# Tuning a minibinder against an Asp23/Gls24 family protein

The target is an Asp23/Gls24 family envelope stress response protein from Lachnospiraceae.

Target sequence: MDTIKIANEVVAVIAALAAMEVDGVKSMAGNITNEMIQKLSKKSLSKGVRVDVNEGRVSVVLMLNIDYNASIPKVSENVQNRVKNAIESMTDLCVLEVVVKVAGVSVA

Starting binder sequence: NVEANAAMFKSPKTREAFREMRRDLLLLIKQFKEMYEVYKERRKRLIKEGASEEEIKKVEKKIKMAKNMIKEFEEVLKEIEAEFQ

Structure prediction before any mutation:
Amino acid sequence: MDTIKIANEVVAVIAALAAMEVDGVKSMAGNITNEMIQKLSKKSLSKGVRVDVNEGRVSVVLMLNIDYNASIPKVSENVQNRVKNAIESMTDLCVLEVVVKVAGVSVA
Amino acid sequence: NVEANAAMFKSPKTREAFREMRRDLLLLIKQFKEMYEVYKERRKRLIKEGASEEEIKKVEKKIKMAKNMIKEFEEVLKEIEAEFQ
Repeated sequence: MDTIKIANEVVAVIAALAAMEVDGVKSMAGNITNEMIQKLSKKSLSKGVRVDVNEGRVSVVLMLNIDYNASIPKVSENVQNRVKNAIESMTDLCVLEVVVKVAGVSVA
Repeated sequence: NVEANAAMFKSPKTREAFREMRRDLLLLIKQFKEMYEVYKERRKRLIKEGASEEEIKKVEKKIKMAKNMIKEFEEVLKEIEAEFQ
């Protein structure tokens, strides 16, 4: 068995980057209070992601800001699929659950 | 606004935020480098054991993805450090 112990922060970053690739996702939540630092750091994307890893099994909760024109159910489904695929392609982890919470809807 | 961002980074409050951000990035890069090395060693073992092409291609994809993440975050680190000059 040649598994690697992967920090939750790594999983969170993978999840955040995957979510940001989905049409309709404006930004990750949790980074609103310091917008200038957010613009300078892609690492801050993971602050909107909570990760639980137990014996190679992963549960992920993402808090997202969604574009006002987007269908929340459709964007949420696309995020769930994209995040699961990214984590399982990059790691040996099995994704049990991806929960998408809509923190806000952005017009800008 | 590059000038506004530079002034923000030089305040005591922003300087501490930069140090945390830099530390977190270095730790993240280190973790992807560890993944990269583990996957490279796995690939060598799988080839030696005569593993299927499918299994070897899966690990090669993991290697490529880890390498790309290292490159991407090292570039972010350089950008942040340039703003603090």

All structures here are computed, and the effect of each change is judged from how a prediction rates the interface, with nothing measured.

1. What happens when the starting binder takes F9L, R45A and A66E together? It ranks far worse, and the model can no longer place it reliably. In the starting design, binder Arg45 forms a salt bridge with target Asp2, Ala66 grazes target Met90, and Phe9 has no consistent partner. Losing the bridge or putting a charge beside the nonpolar Met90 could each be costly, but their effects cannot be separated.

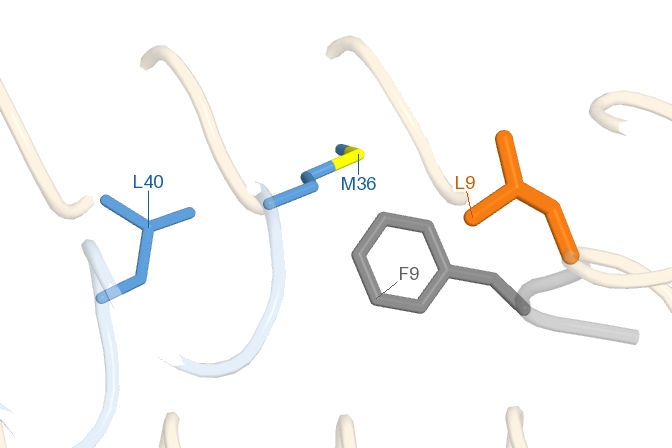
F9L is shown with target Met36 and Leu40, with the old side chain in gray, the new one in orange and target residues in blue. In every panel, a dashed line is a polar contact in that particular model; the text goes by what most predictions agree on, which may be fewer bonds.

2. How do E34K, Y39L and R45I fare? The variant is far inferior by the score, with no dependable placement. Binder Glu34 has no steady contact to lose, but Tyr39 hydrogen-bonds to the backbone of target Met90 and Arg45 pairs with target Asp2. Leucine and isoleucine side chains can make neither interaction, which may explain the drop.

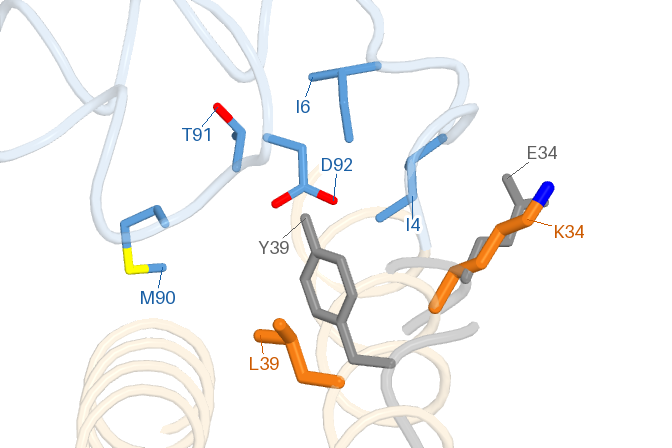
Y39L and E34K are shown with target Ile4, Ile6, Met90, Thr91 and Asp92.

3. What comes of combining L25E, R45I and M69W? Predicted affinity falls sharply. Binder Trp69 keeps the methionine's contacts with target Leu17 and Met90 and adds Ile14. However, Glu25 gives up the leucine's contact with target Lys43 and only skims Leu40 and Lys42, while Ile45 loses the bridge to target Asp2. Binder Leu28 also leaves target Val10, and Arg42 stops resting against Asp2. New contacts around target Leu40 apparently do not make up for these losses.

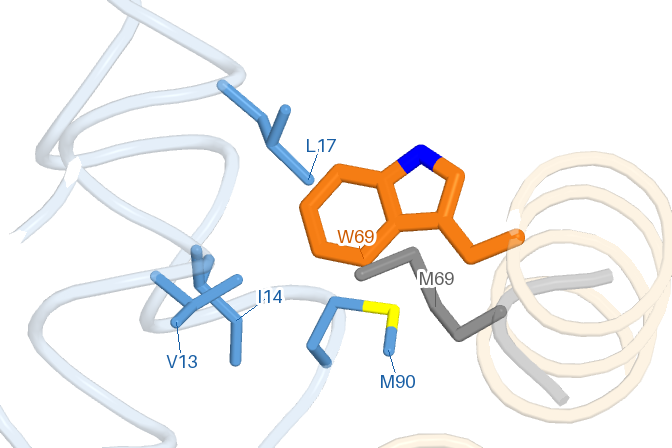
M69W is shown with target Val13, Ile14, Leu17 and Met90.

4. What does R42Y do on its own? The design ranks far lower, and its position on the target becomes uncertain. Binder Arg42, on helix 2, lies against target Asp2, hydrogen-bonds to its backbone and forms salt bridges with both Asp2 and Asp92. Tyrosine has no positive charge to offer these acidic loop residues. Since this is the only change, the arginine looks like an anchor of the interface.

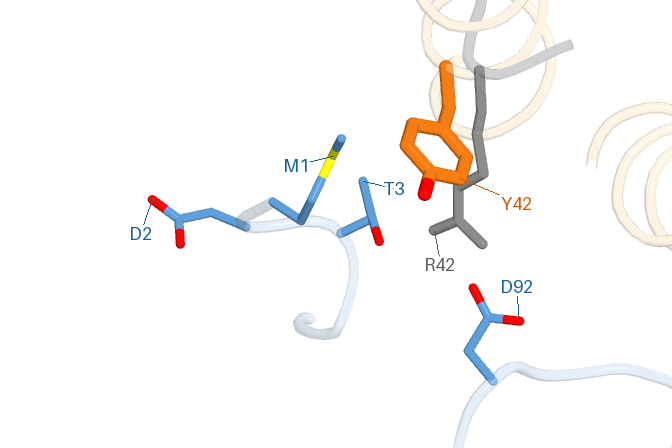
R42Y is shown with target Met1, Asp2, Thr3 and Asp92.

5. Where do F9L, Q31S and K61E leave the design? It ranks worse than the incumbent, which is still the starting sequence. Binder Gln31 rests on target Val10, which the shorter serine hardly reaches. Glu61 loses the lysine's faint contact with target Ser89, and position 9 has no steady partner either way. Binder Met8 and Met21 also let go of target Met36 and Ser41, respectively. No single loss stands out as the cause.

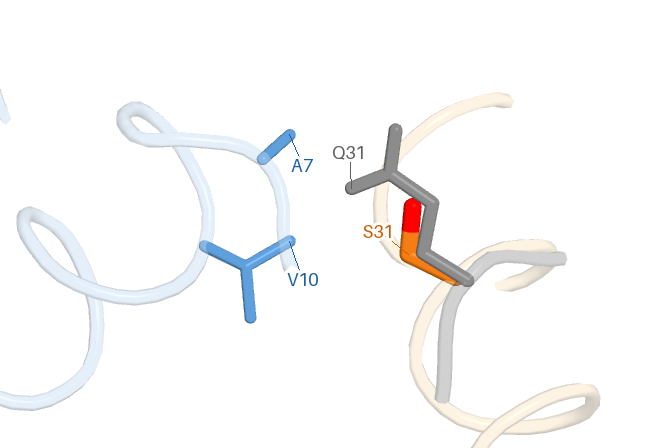
Q31S is shown with target Ala7 and Val10.

6. What is the effect of L25Q, Q31R and M35Q? Predicted affinity drops steeply, and the model finds no convincing arrangement. In the incumbent, these helix 2 residues lie against target Lys43, Val10 and Ile4, respectively. All the replacements are more polar than the originals, so a plausible reading is that this face becomes less suited to burial against the target's hydrocarbon groups.

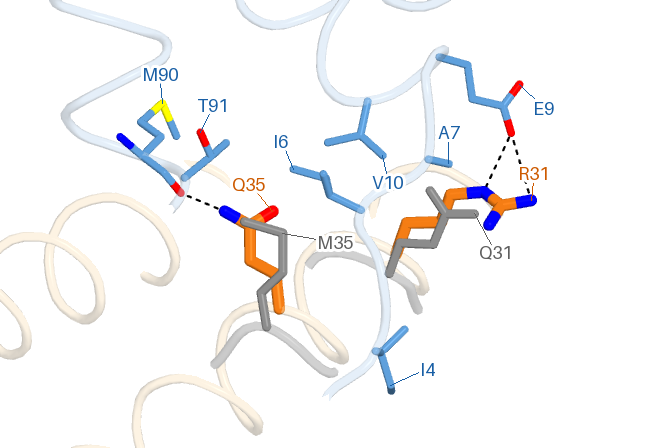
M35Q and Q31R are shown with target Ile4, Ile6, Ala7, Glu9, Val10, Met90 and Thr91.

7. Does the charge reversal E34R matter? The ranking stays about the same, and the incumbent remains. Binder Glu34 has no lasting contact, and arginine only brushes target Ile4 and Lys5. Elsewhere, binder Lys61 gains a hydrogen bond to target Ser89 and Ile80 meets target Leu40, without a clear benefit. Position 34 seems to lie at the rim, where either charge is acceptable.

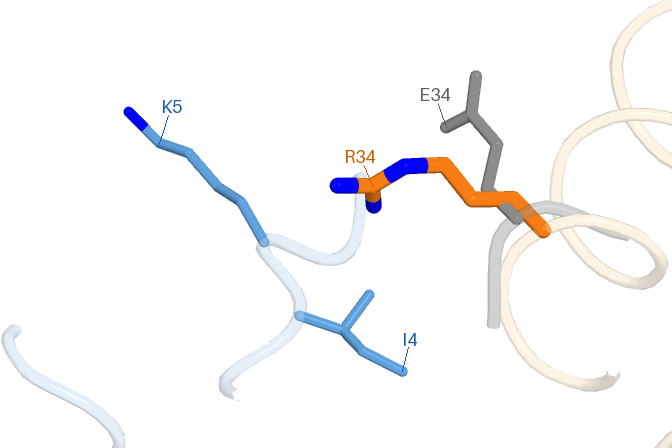
E34R is shown with target Ile4 and Lys5.

8. And M35L alone? It ranks far worse. Binder Leu35 keeps the methionine's contact with target Ile4 and adds Ile6, but the binder shifts on the target, Met8 loses target Met36, and Arg42 no longer lies against target Asp2. Both side chains are hydrophobic, so shape is the likelier issue: an unbranched, flexible methionine may settle where a branched leucine displaces the helix.

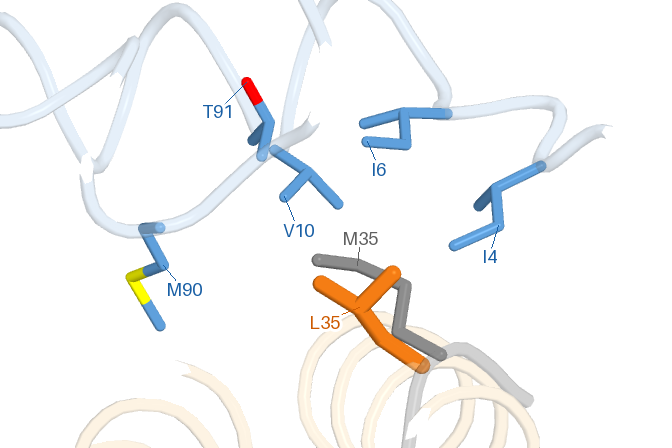
M35L is shown with target Ile4, Ile6, Val10, Met90 and Thr91.

9. How does V76E compare with the incumbent? Predicted affinity rises, and this variant becomes the incumbent. Binder Val76, on helix 3, simply leans on target Lys42. Glutamate lies against target Ser41 and Lys42, and hydrogen-bonds to Ser41 and to the backbone of Lys42 and Lys43. Its carboxylate probably suits the exposed backbone NH groups where this target loop enters a helix. Binder Leu28 and Phe73 also gain contact with target Lys43, while Met8 loses target Met36 and Met21 loses target Ser41.

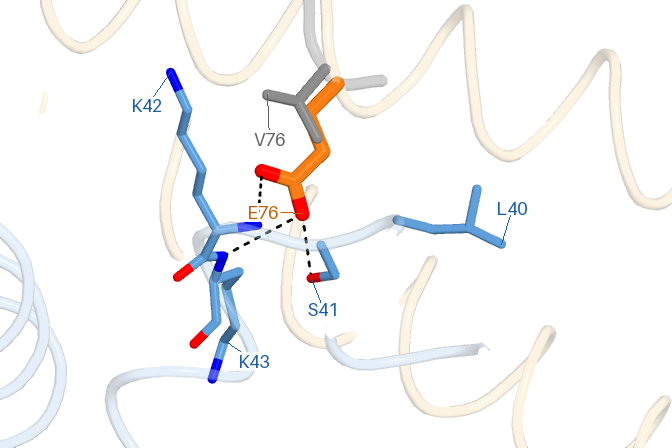
V76E is shown with target Leu40, Ser41, Lys42 and Lys43.

10. With Glu76 in place, what follows from Y39M, E72Y and E76Q? The result is far inferior by the score, and no reliable complex emerges. Methionine cannot make binder Tyr39's hydrogen bond to the backbone of target Met90. Tyrosine cannot keep Glu72's salt bridge with target Lys42, and glutamine removes the charge from Glu76's hydrogen-bond network. Any of these might contribute.

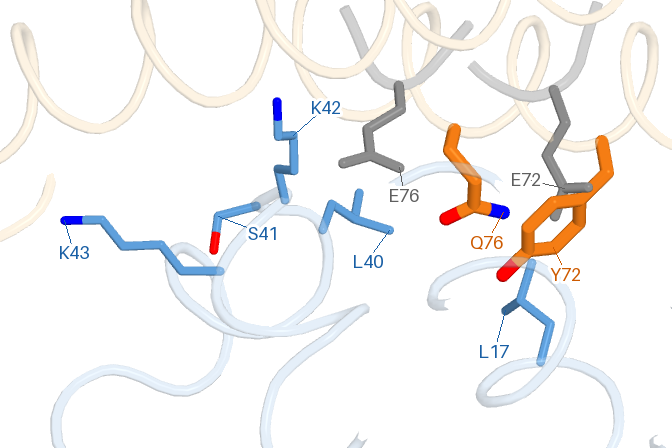
E76Q and E72Y are shown with target Leu17, Leu40, Ser41, Lys42 and Lys43.

11. What about M8F, on helix 1? Predicted affinity is essentially unchanged, so the incumbent stays. Binder Met8 has had no steady contact since step 9, and phenylalanine finds none either. The extra aromatic surface presumably has nothing on the target to bury itself against.

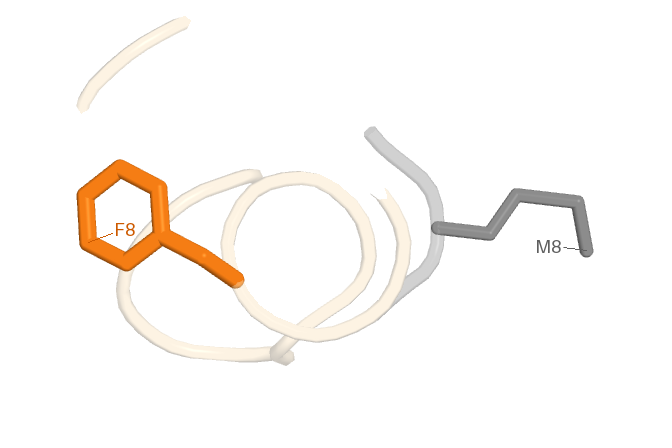
M8F is shown with the old binder laid onto the new pose, with no target residue close enough to be drawn.

12. How does the binder respond to A17K, L28N and F32R? It ranks far lower, without a trustworthy placement. In the incumbent, binder Leu28 covers target Val10, Val13 and Lys43, Phe32 sits against Val10, and Ala17 just reaches target Ile37. Asparagine and arginine bring polar groups to a nonpolar patch, where burying them is likely to be costly, though this step isolates none of the changes.

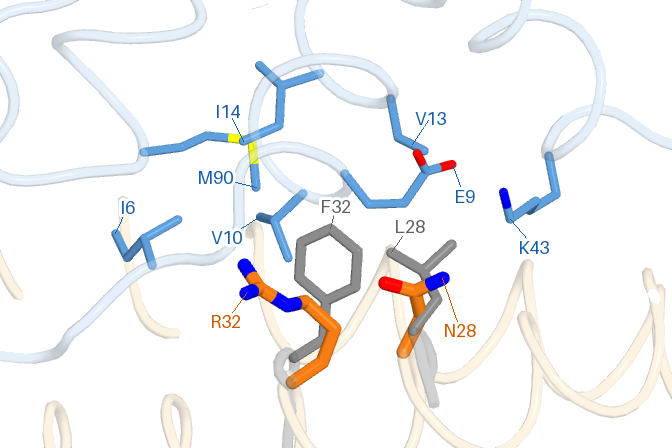
L28N and F32R are shown on the earlier design's pose, with target Ile6, Glu9, Val10, Val13, Ile14, Lys43 and Met90.

13. What do Q31Y, K62N and M65W bring? Predicted affinity falls a long way, and the binding position is again unresolved. Binder Lys62 hydrogen-bonds to the backbone of target Ser89 and Thr91 and lies against Met90, a reach that asparagine may lack. Binder Met65 rests on target Ser89 and Met90, and Gln31 on target Val10. Large rings at those positions could crowd the interface, but that remains conjecture.

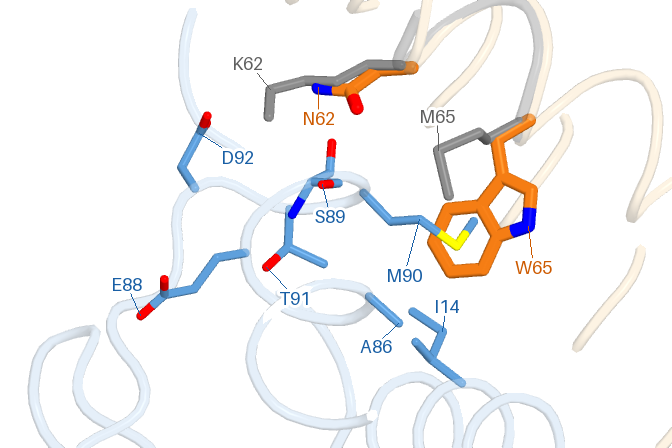
M65W and K62N are shown on the earlier design's pose, with target Ile14, Ala86, Glu88, Ser89, Met90, Thr91 and Asp92.

14. How does the set A17W, M21V and M35V rank? Far worse than the incumbent. Binder Trp17 makes fuller contact than alanine, against target Ile37 and Leu40, while Val21 trades target Ile37 for Ser41. Val35 keeps target Ile4 but loses the methionine's contact with Val10. On helix 3, Glu72's bridge to target Lys42 disappears, as do Phe73's contact and Glu76's hydrogen bond with target Lys43. The result fits the preference for methionine seen in step 8, although the other changes may share the blame.

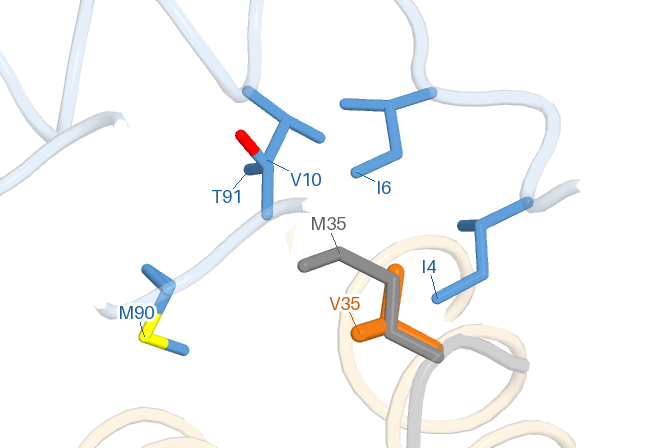
M35V is shown with target Ile4, Ile6, Val10, Met90 and Thr91.

15. What happens with L28Q, E72D and E76S? The variant ranks about level with the incumbent and is not kept. Binder Gln28 only skims target Glu9, Val13 and Lys43, Asp72 moves the salt bridge from target Lys42 to Lys43, and Ser76 loses the glutamate's hydrogen bonds. Meanwhile, binder Phe9 meets target Met36, Ala17 settles against target Ile37, and Gln31 hydrogen-bonds to the backbone of target Lys5. These gains may compensate, though the contacts do not fully explain why so much can be given up.

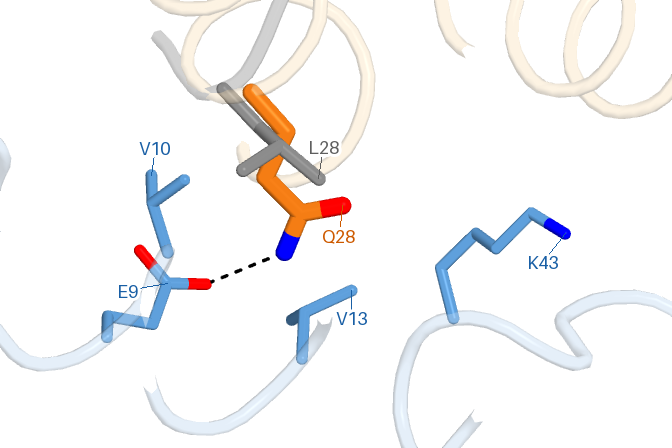
L28Q is shown with target Glu9, Val10, Val13 and Lys43.

16. Where do M65G, E72L and E74K lead? The design is superior by the score and becomes the incumbent, carrying these changes along with V76E. Binder Leu72 gives up the salt bridge but still lies against target Lys42 and now reaches Leu17, which Phe73 releases. Gly65 retains only a slight contact with target Met90, and position 74 has no steady partner before or after. Binder Met35 gains target Ile6, and Lys62 gains target Asp92 while losing its hydrogen bond to Ser89. Leucine plausibly suits the nonpolar surface of Leu17 and the lysine's stem, but the credit belongs to the whole set.

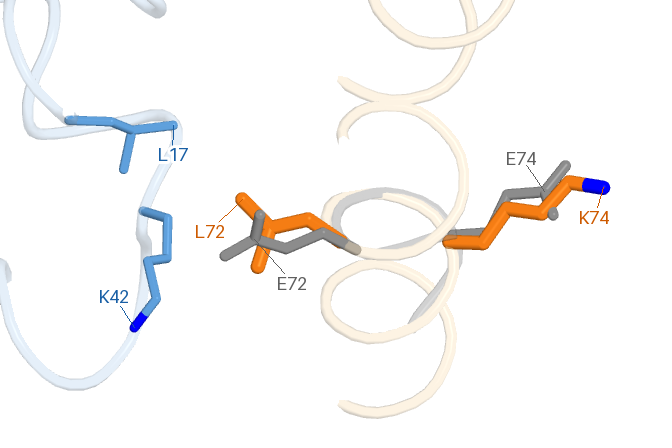
E72L and E74K are shown with target Leu17 and Lys42.

17. What does Q31S do by itself in this incumbent? The ranking holds roughly steady, and Gln31 stays. The binder's glutamine rests on target Val10, whereas serine only grazes Ala7 and Val10. That contact therefore seems dispensable here. It hints that F9L or K61E drove the decline in step 5, although the surrounding sequence has since changed.

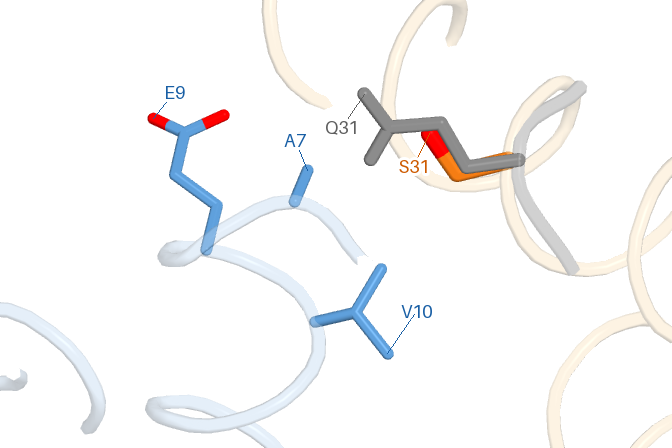
Q31S is shown with target Ala7, Glu9 and Val10.

18. What difference does L25I make? Hardly any to predicted affinity, and the incumbent stands. Binder Leu25 lies against target Lys43, while isoleucine makes only a glancing contact with Ser41. Binder Met21 gains target Ser41 and Val38 gains target Asp2, but Met35 loses target Ile6 and Glu76 loses its hydrogen bond to the backbone of target Lys43. The exchanges appear to balance out.

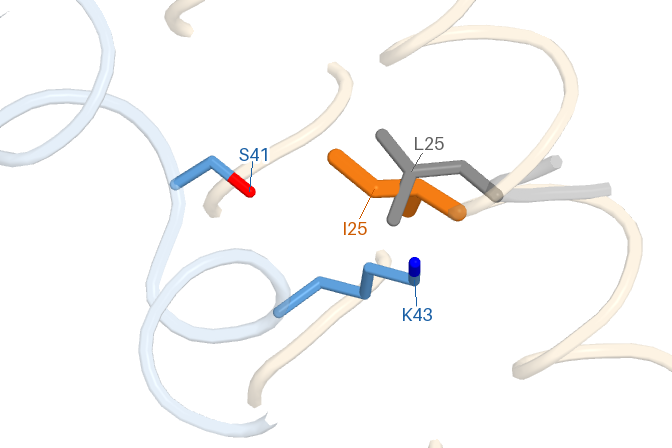
L25I is shown with target Ser41 and Lys43.

The best design overall comes from step 16 and carries M65G, E72L, E74K and V76E. It ranks far better than the start, and its interface is predicted with confidence.

Final binder sequence: NVEANAAMFKSPKTREAFREMRRDLLLLIKQFKEMYEVYKERRKRLIKEGASEEEIKKVEKKIKGAKNMIKLFKEELKEIEAEFQ

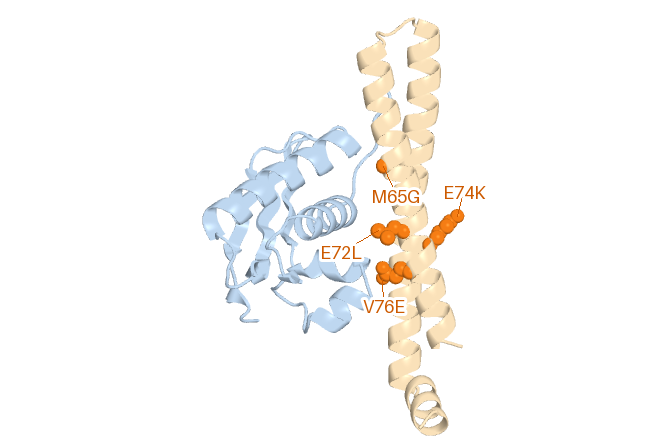
The whole final complex is shown with the target in pale blue, the binder in pale orange and the side chains that differ from the start as orange spheres.

The predictions favor a binder whose helices 2 and 3 present a hydrophobic face with polar anchors at its ends. Binder Leu28, Phe32, Met35, Val38, Met69, Leu72 and Phe73 together cover target Ile4, Ile6, Val10, Val13, Ile14, Leu17 and Met90. Position 35 is sensitive to shape and does best with methionine, while position 28 can accept glutamine in at least one combination.

At one end, the predictions favor arginine at binder position 42, between target Asp2 and Asp92. They also support keeping Arg45 for Asp2, and Tyr39 and Lys62 for the backbone of target Met90 and Thr91, though these were only replaced alongside other changes. At the other end, glutamate at binder position 76 is preferred over valine, hydrogen-bonding to the target's stretch from Ser41 to Lys43. A salt bridge from position 72 and a large side chain at 65 appear unnecessary, and positions 8, 25, 31 and 34 allow some variation.

The predictions argue against trading Arg42 for an uncharged ring, putting a branched side chain at 35, or making several hydrophobic positions polar at once. An added contact is no guarantee of a gain, especially if the binder shifts to make it.